The target was an Hpt domain-containing protein from Flavobacteriaceae, possibly just one domain of it, with the sequence: MVKNDCFSSEIVDLSFLNEHLSFDMEQYSQMISLFLDQSKEKMVELKENVENEDFPAIKATAHFLKSSFTIMGLKSNYLLVEMETESLNGKDIEKINDLFDRVEDNYSKSIDEYKKILAAI

The starting binder was a nanobody, numbered here sequentially rather than by an antibody scheme: QVQLVESGGGLVQAGGSLRLSCAASRSILFIILMGWYRQAPGKQRELVADIIADVITEYADSVKGRFTIARDNAKNTAYLQMNSLKPEDTAVYYCNAIVFSRSISELWGQGTQVTVSS

The two are predicted to dock like this:
């Protein structure tokens, strides 16, 4: 069921949560809050892994974030997939840095959007 | 605390089929991902298949077309249907999950043996 237009977004895709997870508003709010808290720690970890050129750690952390980003409708999910693939194969750190910068930009906008959504609940 | 319980392993002849089950034990807010890894003696643990929520699947190249992962969210259970089994599929299969509970955490099952005889 689609909520009033206050829950639509150009920045995050809320349709995945609404279509595939039958949560009430309290559960929805709890998921957003957990995501905001936990993803911050993982993004710091990913940044450190990239800075250290720790390819196994980049792969593992990108893989973990991929699942959260997919559920929460962040549009940078495909960049995490590219980071994961590159850390296994080409190991081109300049490409990985570019991918990370783009993930970080989308992530920052996405958490601001989710803070607005959380306040509207 | 959430626990993962695997079942369905065993001995099967080449060309046969098995279905693995993995159930999350109790109330959690939500399971993000469930899947299986496998480890043969002397080899590294490798991803076999996973499913995010109940729609987005990922398979190792070696099992595509033979294995199918599915999920029953009402039962907090994932299933791995393994068809056309080969001796090289012999391994311990470990259930894996990423869950929302008090935090986002990764869980592992104890493993179930799959043995494919020629």
């Amino acid at each position: 069921m689609v909520k009033n237009d206050c829950f639509s977004s150009e920045i995050v895709d809320l349709s995945f949560l609404n279509e595939h997870l039958s949560f009430d508003m309290e559960q929805y709010s709890q998921m957003i809050s957990l995501f905001l808290d936990q993803s911050k720690e993982k993004m710091v970890e990913l940044k450190e892994n990239v800075e250290n050129e720790d390819f196994p750690a980049i792969k593992a952390t990108a893989h973990f974030l991929k699942s959260s980003f997919t559920i929460m409708g962040l549009k940078s999910n495909y960049l995490l997939v590219e980071m994961e693939t590159e850390s296994l194969n080409g190991k081109d750190i300049e490409k990985i840095n570019d991918l990370f910068d783009r993930v970080e930009d989308n992530y920052s906008k996405s958490i601001d959007e989710y803070k607005k959504i959380l306040a509207a609940i | 605390q959430v626990q993962l319980v695997e079942s369905g392993g065993g001995l099967v002849q080449a060309g046969g089929s098995l279905r693995l089950s993995c159930a999350a034990s109790r109330s959690i807010l939500f399971i993000i991902l469930m899947g299986w890894y496998r480890q043969a003696p002397g080899k590294q643990r490798e991803l076999v298949a996973d499913i995010i929520a109940d729609v987005i699947t990922e398979y190792a190249d070696s099992v595509k077309g033979r294995f199918t992962i599915a999920r029953d969210n009402a039962k907090n259970t994932a299933y791995l249907q393994m068809n056309s089994l080969k001796p090289e599929d012999t391994a311990v299969y470990y259930c894996n999950a990423i869950v929302f509970s008090r935090s986002i955490s990764e869980l592992w099952g104890q493993g179930t043996q799959v043995t494919v005889s020629s």

The site was mostly helical. The nanobody's CDR1 lay against target L21, F23, Q27, M31, S67 and I71. CDR2 reached target F16, S67, T70 and I71, and its E58 formed a salt bridge with target K66. CDR3 covered target M31, L34, Q38 and F64. All structures were computed, and each outcome reflects how a predictive model scored the interface, not a measurement. Every design was built on the best so far, the incumbent, and compared with it.

The first design carried F100M in CDR3, where the phenylalanine had rested on target M31 and L34. It scored far above the starting binder and became the incumbent. Methionine touched the same two residues, so the contacts alone did not explain the gain, though a flexible hydrophobic chain may have fitted this surface more easily than a rigid ring.

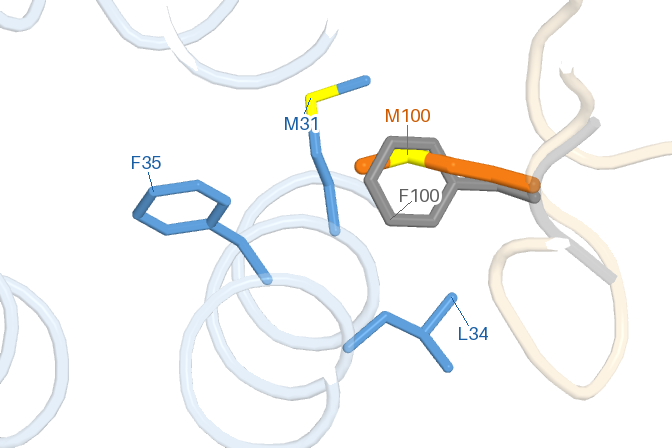
F100M beside target M31, L34 and F35, with the old side chain gray, the new one orange and the target's residues blue. Each close-up shows one of several predicted models, with close polar atoms joined by dashes; the description keeps to bonds found in a majority of the models.

Next came I56L, at a CDR2 isoleucine that only grazed target T70. This design ranked lower. Leucine made equally little contact, while binder L29 lost its packing on target M31. Moving the side chain's branch point may have nudged the neighboring loops.

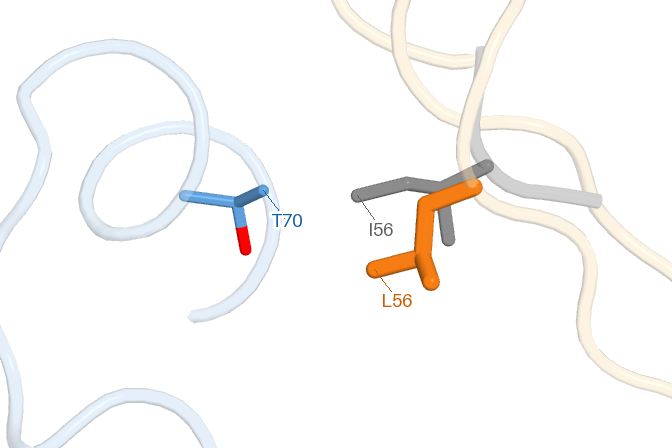
I56L near target T70.

In CDR1, L33F replaced a leucine that lay against target S67. The result was far inferior by the score, and the model could not place the binder with confidence. The ring may have been too bulky, but there were no reliable contacts to confirm this.

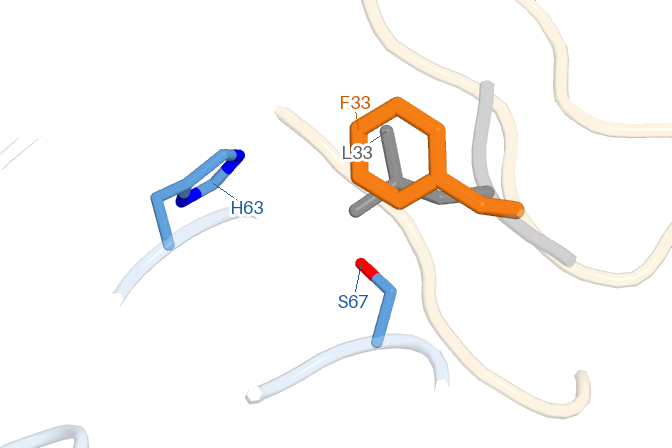
L33F with target H63 and S67.

The swap S103L changed a CDR3 serine that brushed target L34 and Q38. By the model, this design was much less likely to bind. No dependable pose emerged, leaving the cause unclear.

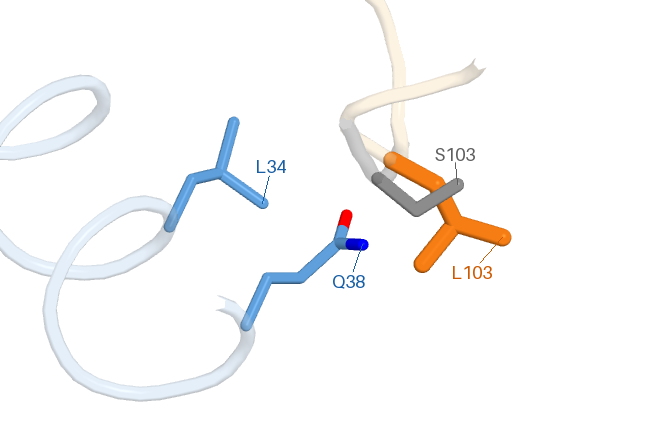
S103L beside target L34 and Q38.

Two CDR2 swaps, D50T and A53D, came together. D50 had been in faint contact with target H63, and A53 had packed against target F16. The pair scored far below the incumbent, and its pose was uncertain. A charge beside a phenylalanine ring could be costly, but neither swap was tested alone.

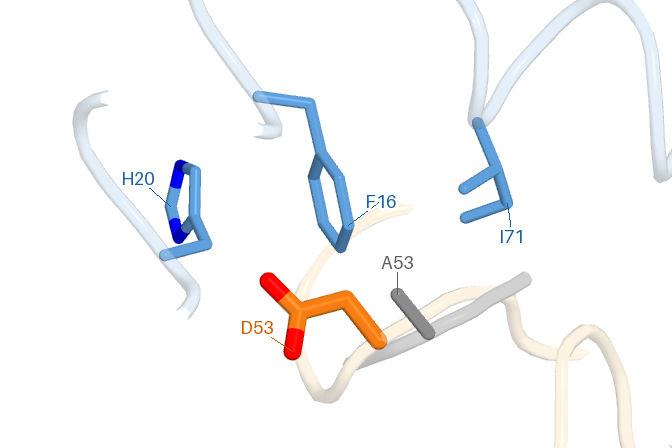
A53D laid onto the earlier design's pose, with target F16, H20 and I71.

With I98Q, a CDR3 isoleucine resting on target F64 became a glutamine. The swap was predicted to stabilize the complex greatly, and it joined M100 in the incumbent. Q98 kept the packing and added hydrogen bonds to the target's F64 backbone, S67 and S68. Its amide probably satisfied polar groups that isoleucine could only cover. Elsewhere, binder F30 traded target F16 and I71 for Q30 and L34, and binder V55 met target H20.

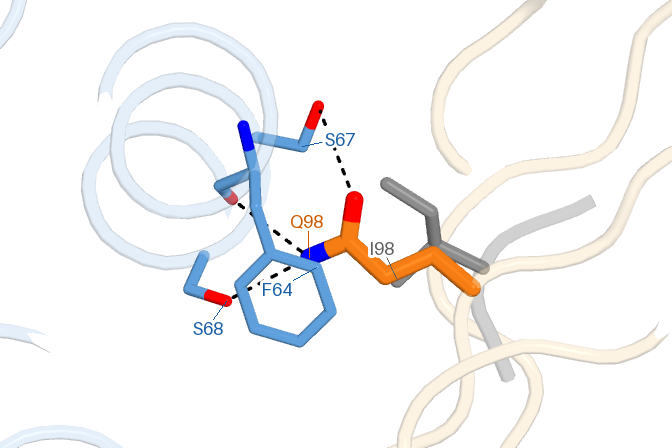
I98Q with target F64, S67 and S68.

Q98R then put arginine in place of that glutamine, with its bonds to target F64, S67 and S68. The design ranked far lower. R98 still lay on F64 but bonded instead to target H63 and its backbone. The longer, charged side chain apparently overshot the spot that suited the amide.

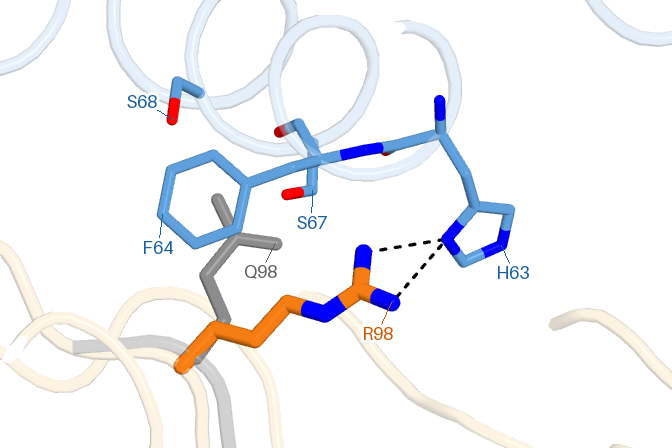
Q98R among target H63, F64, S67 and S68.

The next design combined F30V and S101W. In CDR1, F30 had touched target F23, Q27, Q30, M31 and L34, while in CDR3 the backbone of S101 had hydrogen-bonded to target Q38. A large destabilization was predicted. The binder shifted, V30 reached only target F16 and M31, and W101 found no lasting partner. Lost hydrophobic coverage, the bulky tryptophan or both could have been responsible.

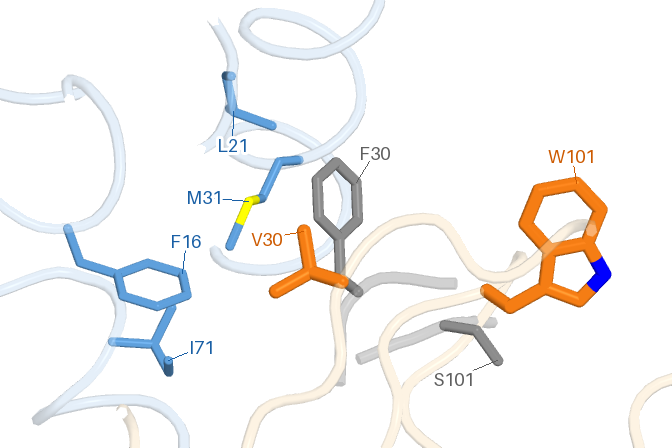
F30V and S101W, with the old binder laid onto the new pose and target F16, L21, M31 and I71 drawn.

F30Y and V55I altered the same phenylalanine and the CDR2 valine lying on target H20. The design scored about level with the incumbent, which stayed. Y30 hydrogen-bonded to target Q30 and kept M31 and L34 but left F23 and Q27, while I55 added target F16. The gains and losses may have cancelled.

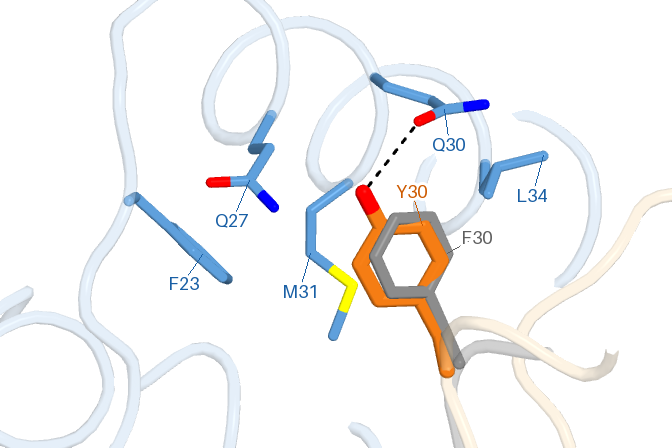
F30Y with target F23, Q27, Q30, M31 and L34.

L33S shortened a leucine that by now only skimmed target H63 and S67. The ranking hardly moved. Serine remained in light contact with S67, and binder D50 lost a hydrogen bond to target H63. The leucine's bulk seemed to contribute little.

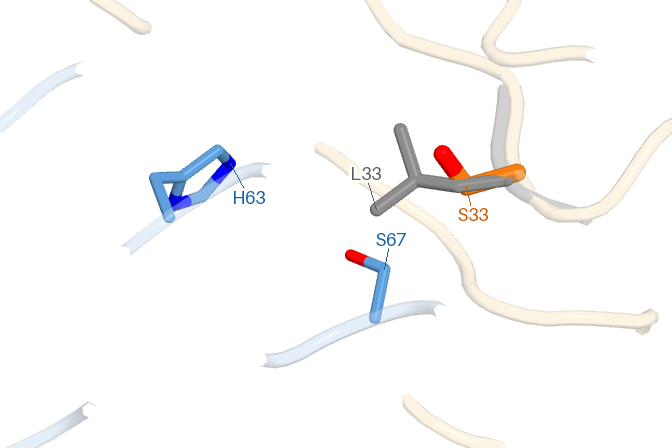
L33S near target H63 and S67.

S101G removed the side chain from the serine whose backbone bonded to target Q38. By the model, binding was about as likely as before. Glycine merely brushed target L34 and Q38, which suggested that neither the serine's hydroxyl nor that bond was essential.

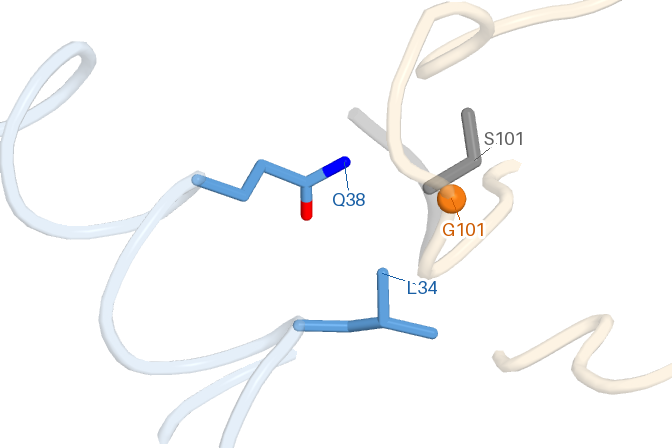
S101G beside target L34 and Q38.

V55L lengthened the valine that sat against target H20. This design was neither superior nor inferior by the score. Leucine met the same histidine, so its extra carbon apparently found nothing useful to cover.

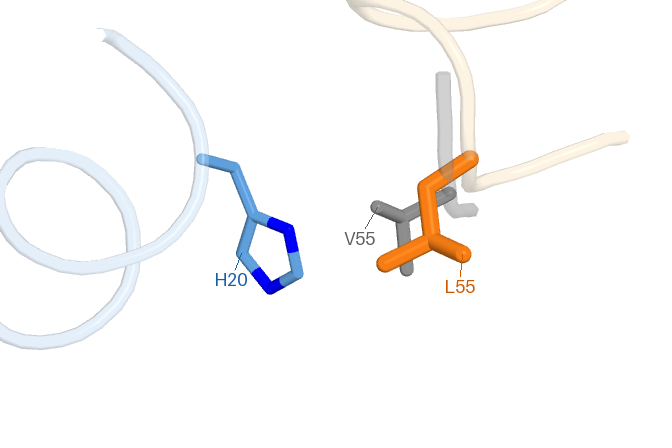
V55L against target H20.

Another design placed asparagine at the edge of target H63 and S67, through L33N. It was on a par with the incumbent, which was retained. N33 formed a hydrogen bond to S67, but such a bond may only repay the cost of taking both groups out of water.

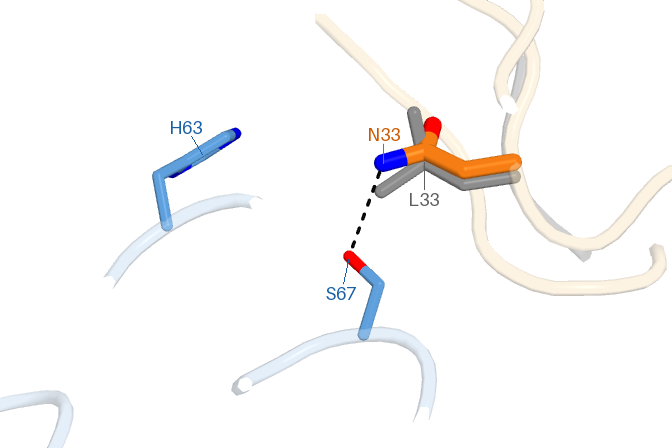
L33N with target H63 and S67.

L33F was then tried with Q98 present, replacing the leucine that skimmed target H63 and S67. It scored far below the incumbent. This time a pose was available, with F33 packed on S67 and binder I32 newly on target S68. Since leucine, serine and asparagine were all tolerated, the likeliest problem was too little room for a ring.

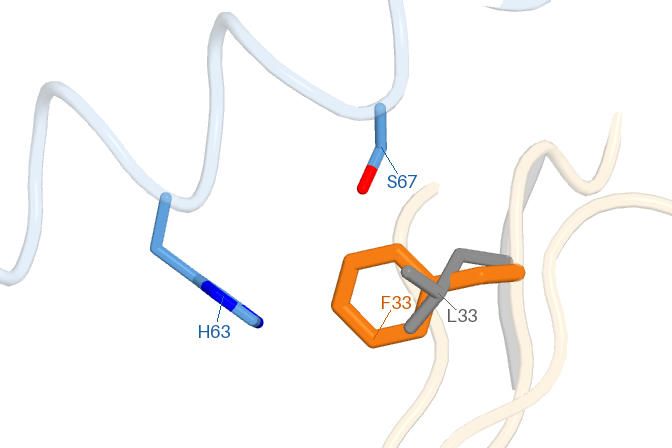
L33F beside target H63 and S67.

Q98I and R102D were made together in CDR3. Q98 had bonded to target F64, S67 and S68, and R102 had packed on target L34 and formed a salt bridge with target D37. The design was much less likely to bind, by the model. The pose moved, I98 kept only its packing on F64, and D102 scarcely reached L34. Both the hydrogen bonds and the salt bridge were gone, so the loss could not be assigned to one swap.

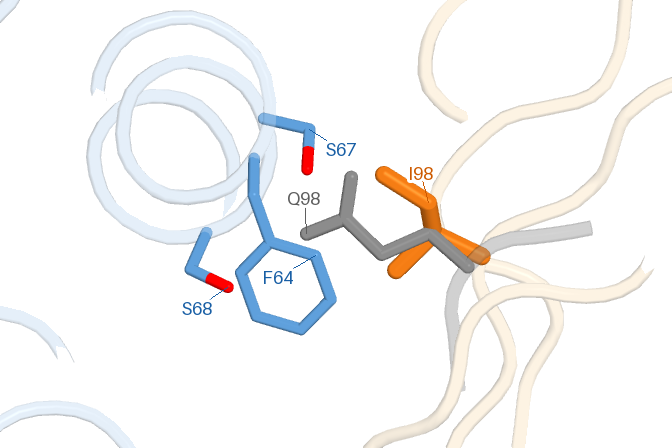
Q98I with target F64, S67 and S68.

L29F and A53L enlarged two hydrophobic residues. In CDR1, L29 had no consistent contact, while in CDR2, A53 lay on target F16. This design ranked higher, and both swaps passed into the incumbent. F29 spread across target F23, Q27, Q30, M31 and L34, and L53 stayed on F16. Binder F30 gave up target Q30 and L34 for L21 and I71. Two adjacent rings probably covered this patch more fully than one, although the contribution of L53 was not separated.

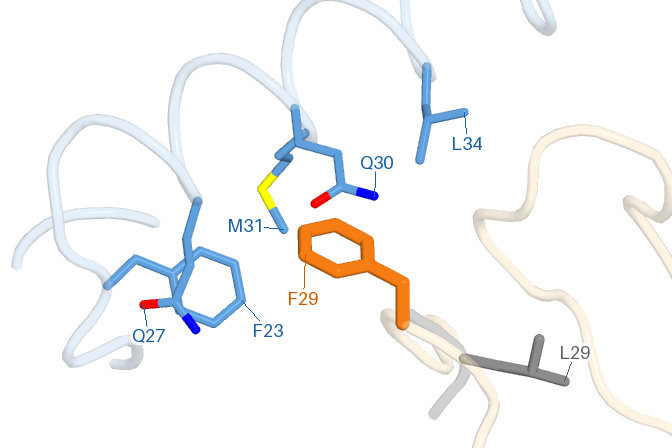
L29F with target F23, Q27, Q30, M31 and L34.

Q98I was next made alone, replacing a glutamine now bonded to the target's F64 backbone and S68. It was predicted to destabilize the complex severely. Isoleucine kept the packing on F64 but could make neither bond. Binder V99 and S101 also lost their backbone bonds to target Q38, and binder M100 left target F35. The glutamine thus seemed to position the surrounding loop as well as make its own contacts.

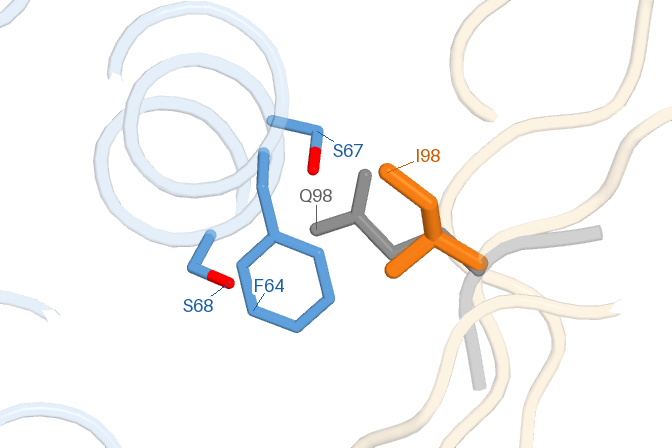
Q98I among target F64, S67 and S68.

F30L exchanged the ring that touched target L21, F23, M31 and I71 for a smaller hydrophobic group. The score was essentially unchanged, and the incumbent stood. L30 kept only M31. With F29 alongside, a second ring may have been dispensable.

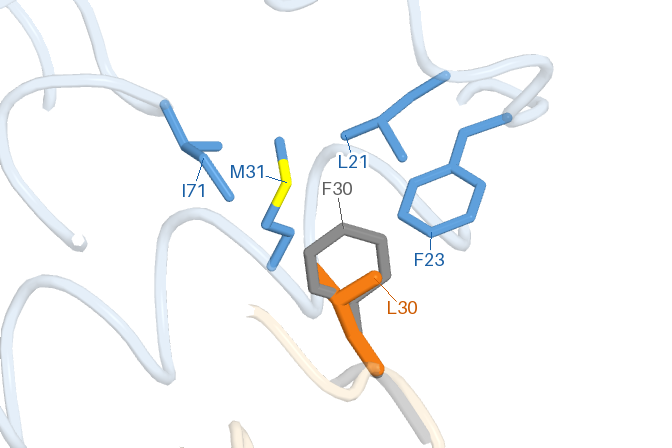
F30L with target L21, F23, M31 and I71.

D50H and S105Q changed the CDR2 aspartate bonded to target H63 and a CDR3 serine lying on target F64. The design was inferior by the score. H50 kept the bond to H63, and Q105 stayed on F64 while adding bonds to target E41 and K42. Binder Q98, however, lost its bond to target S68. That loss may have outweighed the additions, though which swap caused it was unknown.

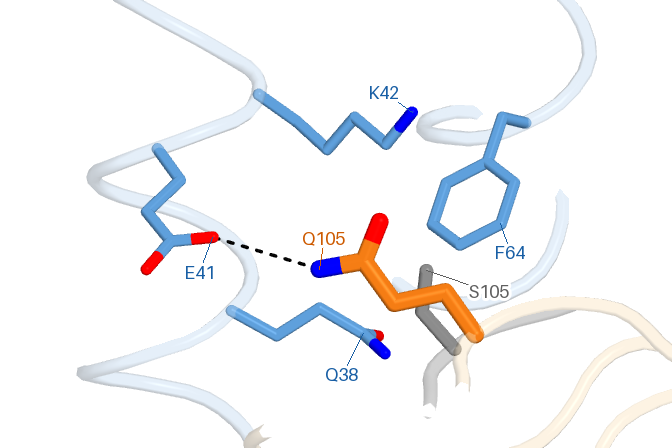
S105Q with target Q38, E41, K42 and F64.

The best design overall carried L29F, A53L, I98Q and F100M. It ranked far above the start and had a confidently predicted interface. Its sequence was: QVQLVESGGGLVQAGGSLRLSCAASRSIFFIILMGWYRQAPGKQRELVADIILDVITEYADSVKGRFTIARDNAKNTAYLQMNSLKPEDTAVYYCNAQVMSRSISELWGQGTQVTVSS

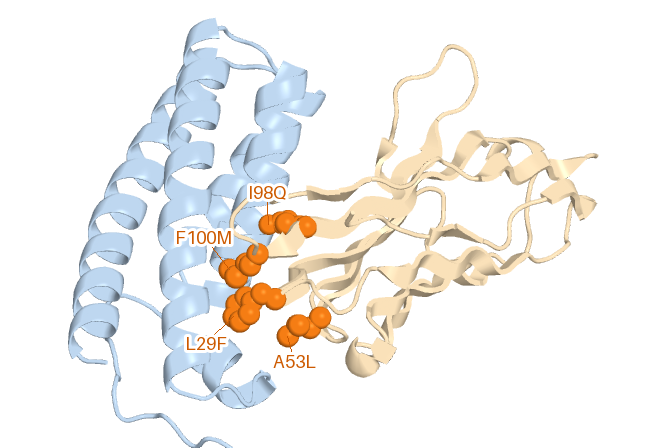
The final complex, with the target pale blue, the binder pale orange and the side chains that differ from the start as orange spheres.

The predictions favored a binder that paired hydrophobic coverage with one well-placed polar group. Position 98 called for glutamine, packed on target F64 and bonded to its backbone and to S68, with isoleucine and arginine both far poorer. At 100, methionine suited target M31, L34 and F35 much better than phenylalanine. Phenylalanine at 29, covering the patch around target F23 and M31, was favored together with leucine at 53 on target F16, and position 30 could then hold phenylalanine or leucine. Binder I32 and I52 on target S67 and I71, and the salt bridge from binder E58 to target K66, were present at both start and finish but were never varied.

Positions 33, 55 and 101 accepted modest changes without benefit. The predictions argued against phenylalanine at 33 and leucine at 56 or 103, and against the pairs D50T with A53D, F30V with S101W, and D50H with S105Q. Extra hydrogen bonds at the margins brought no predicted gain, and every design that disturbed the bonds made by Q98 ranked lower.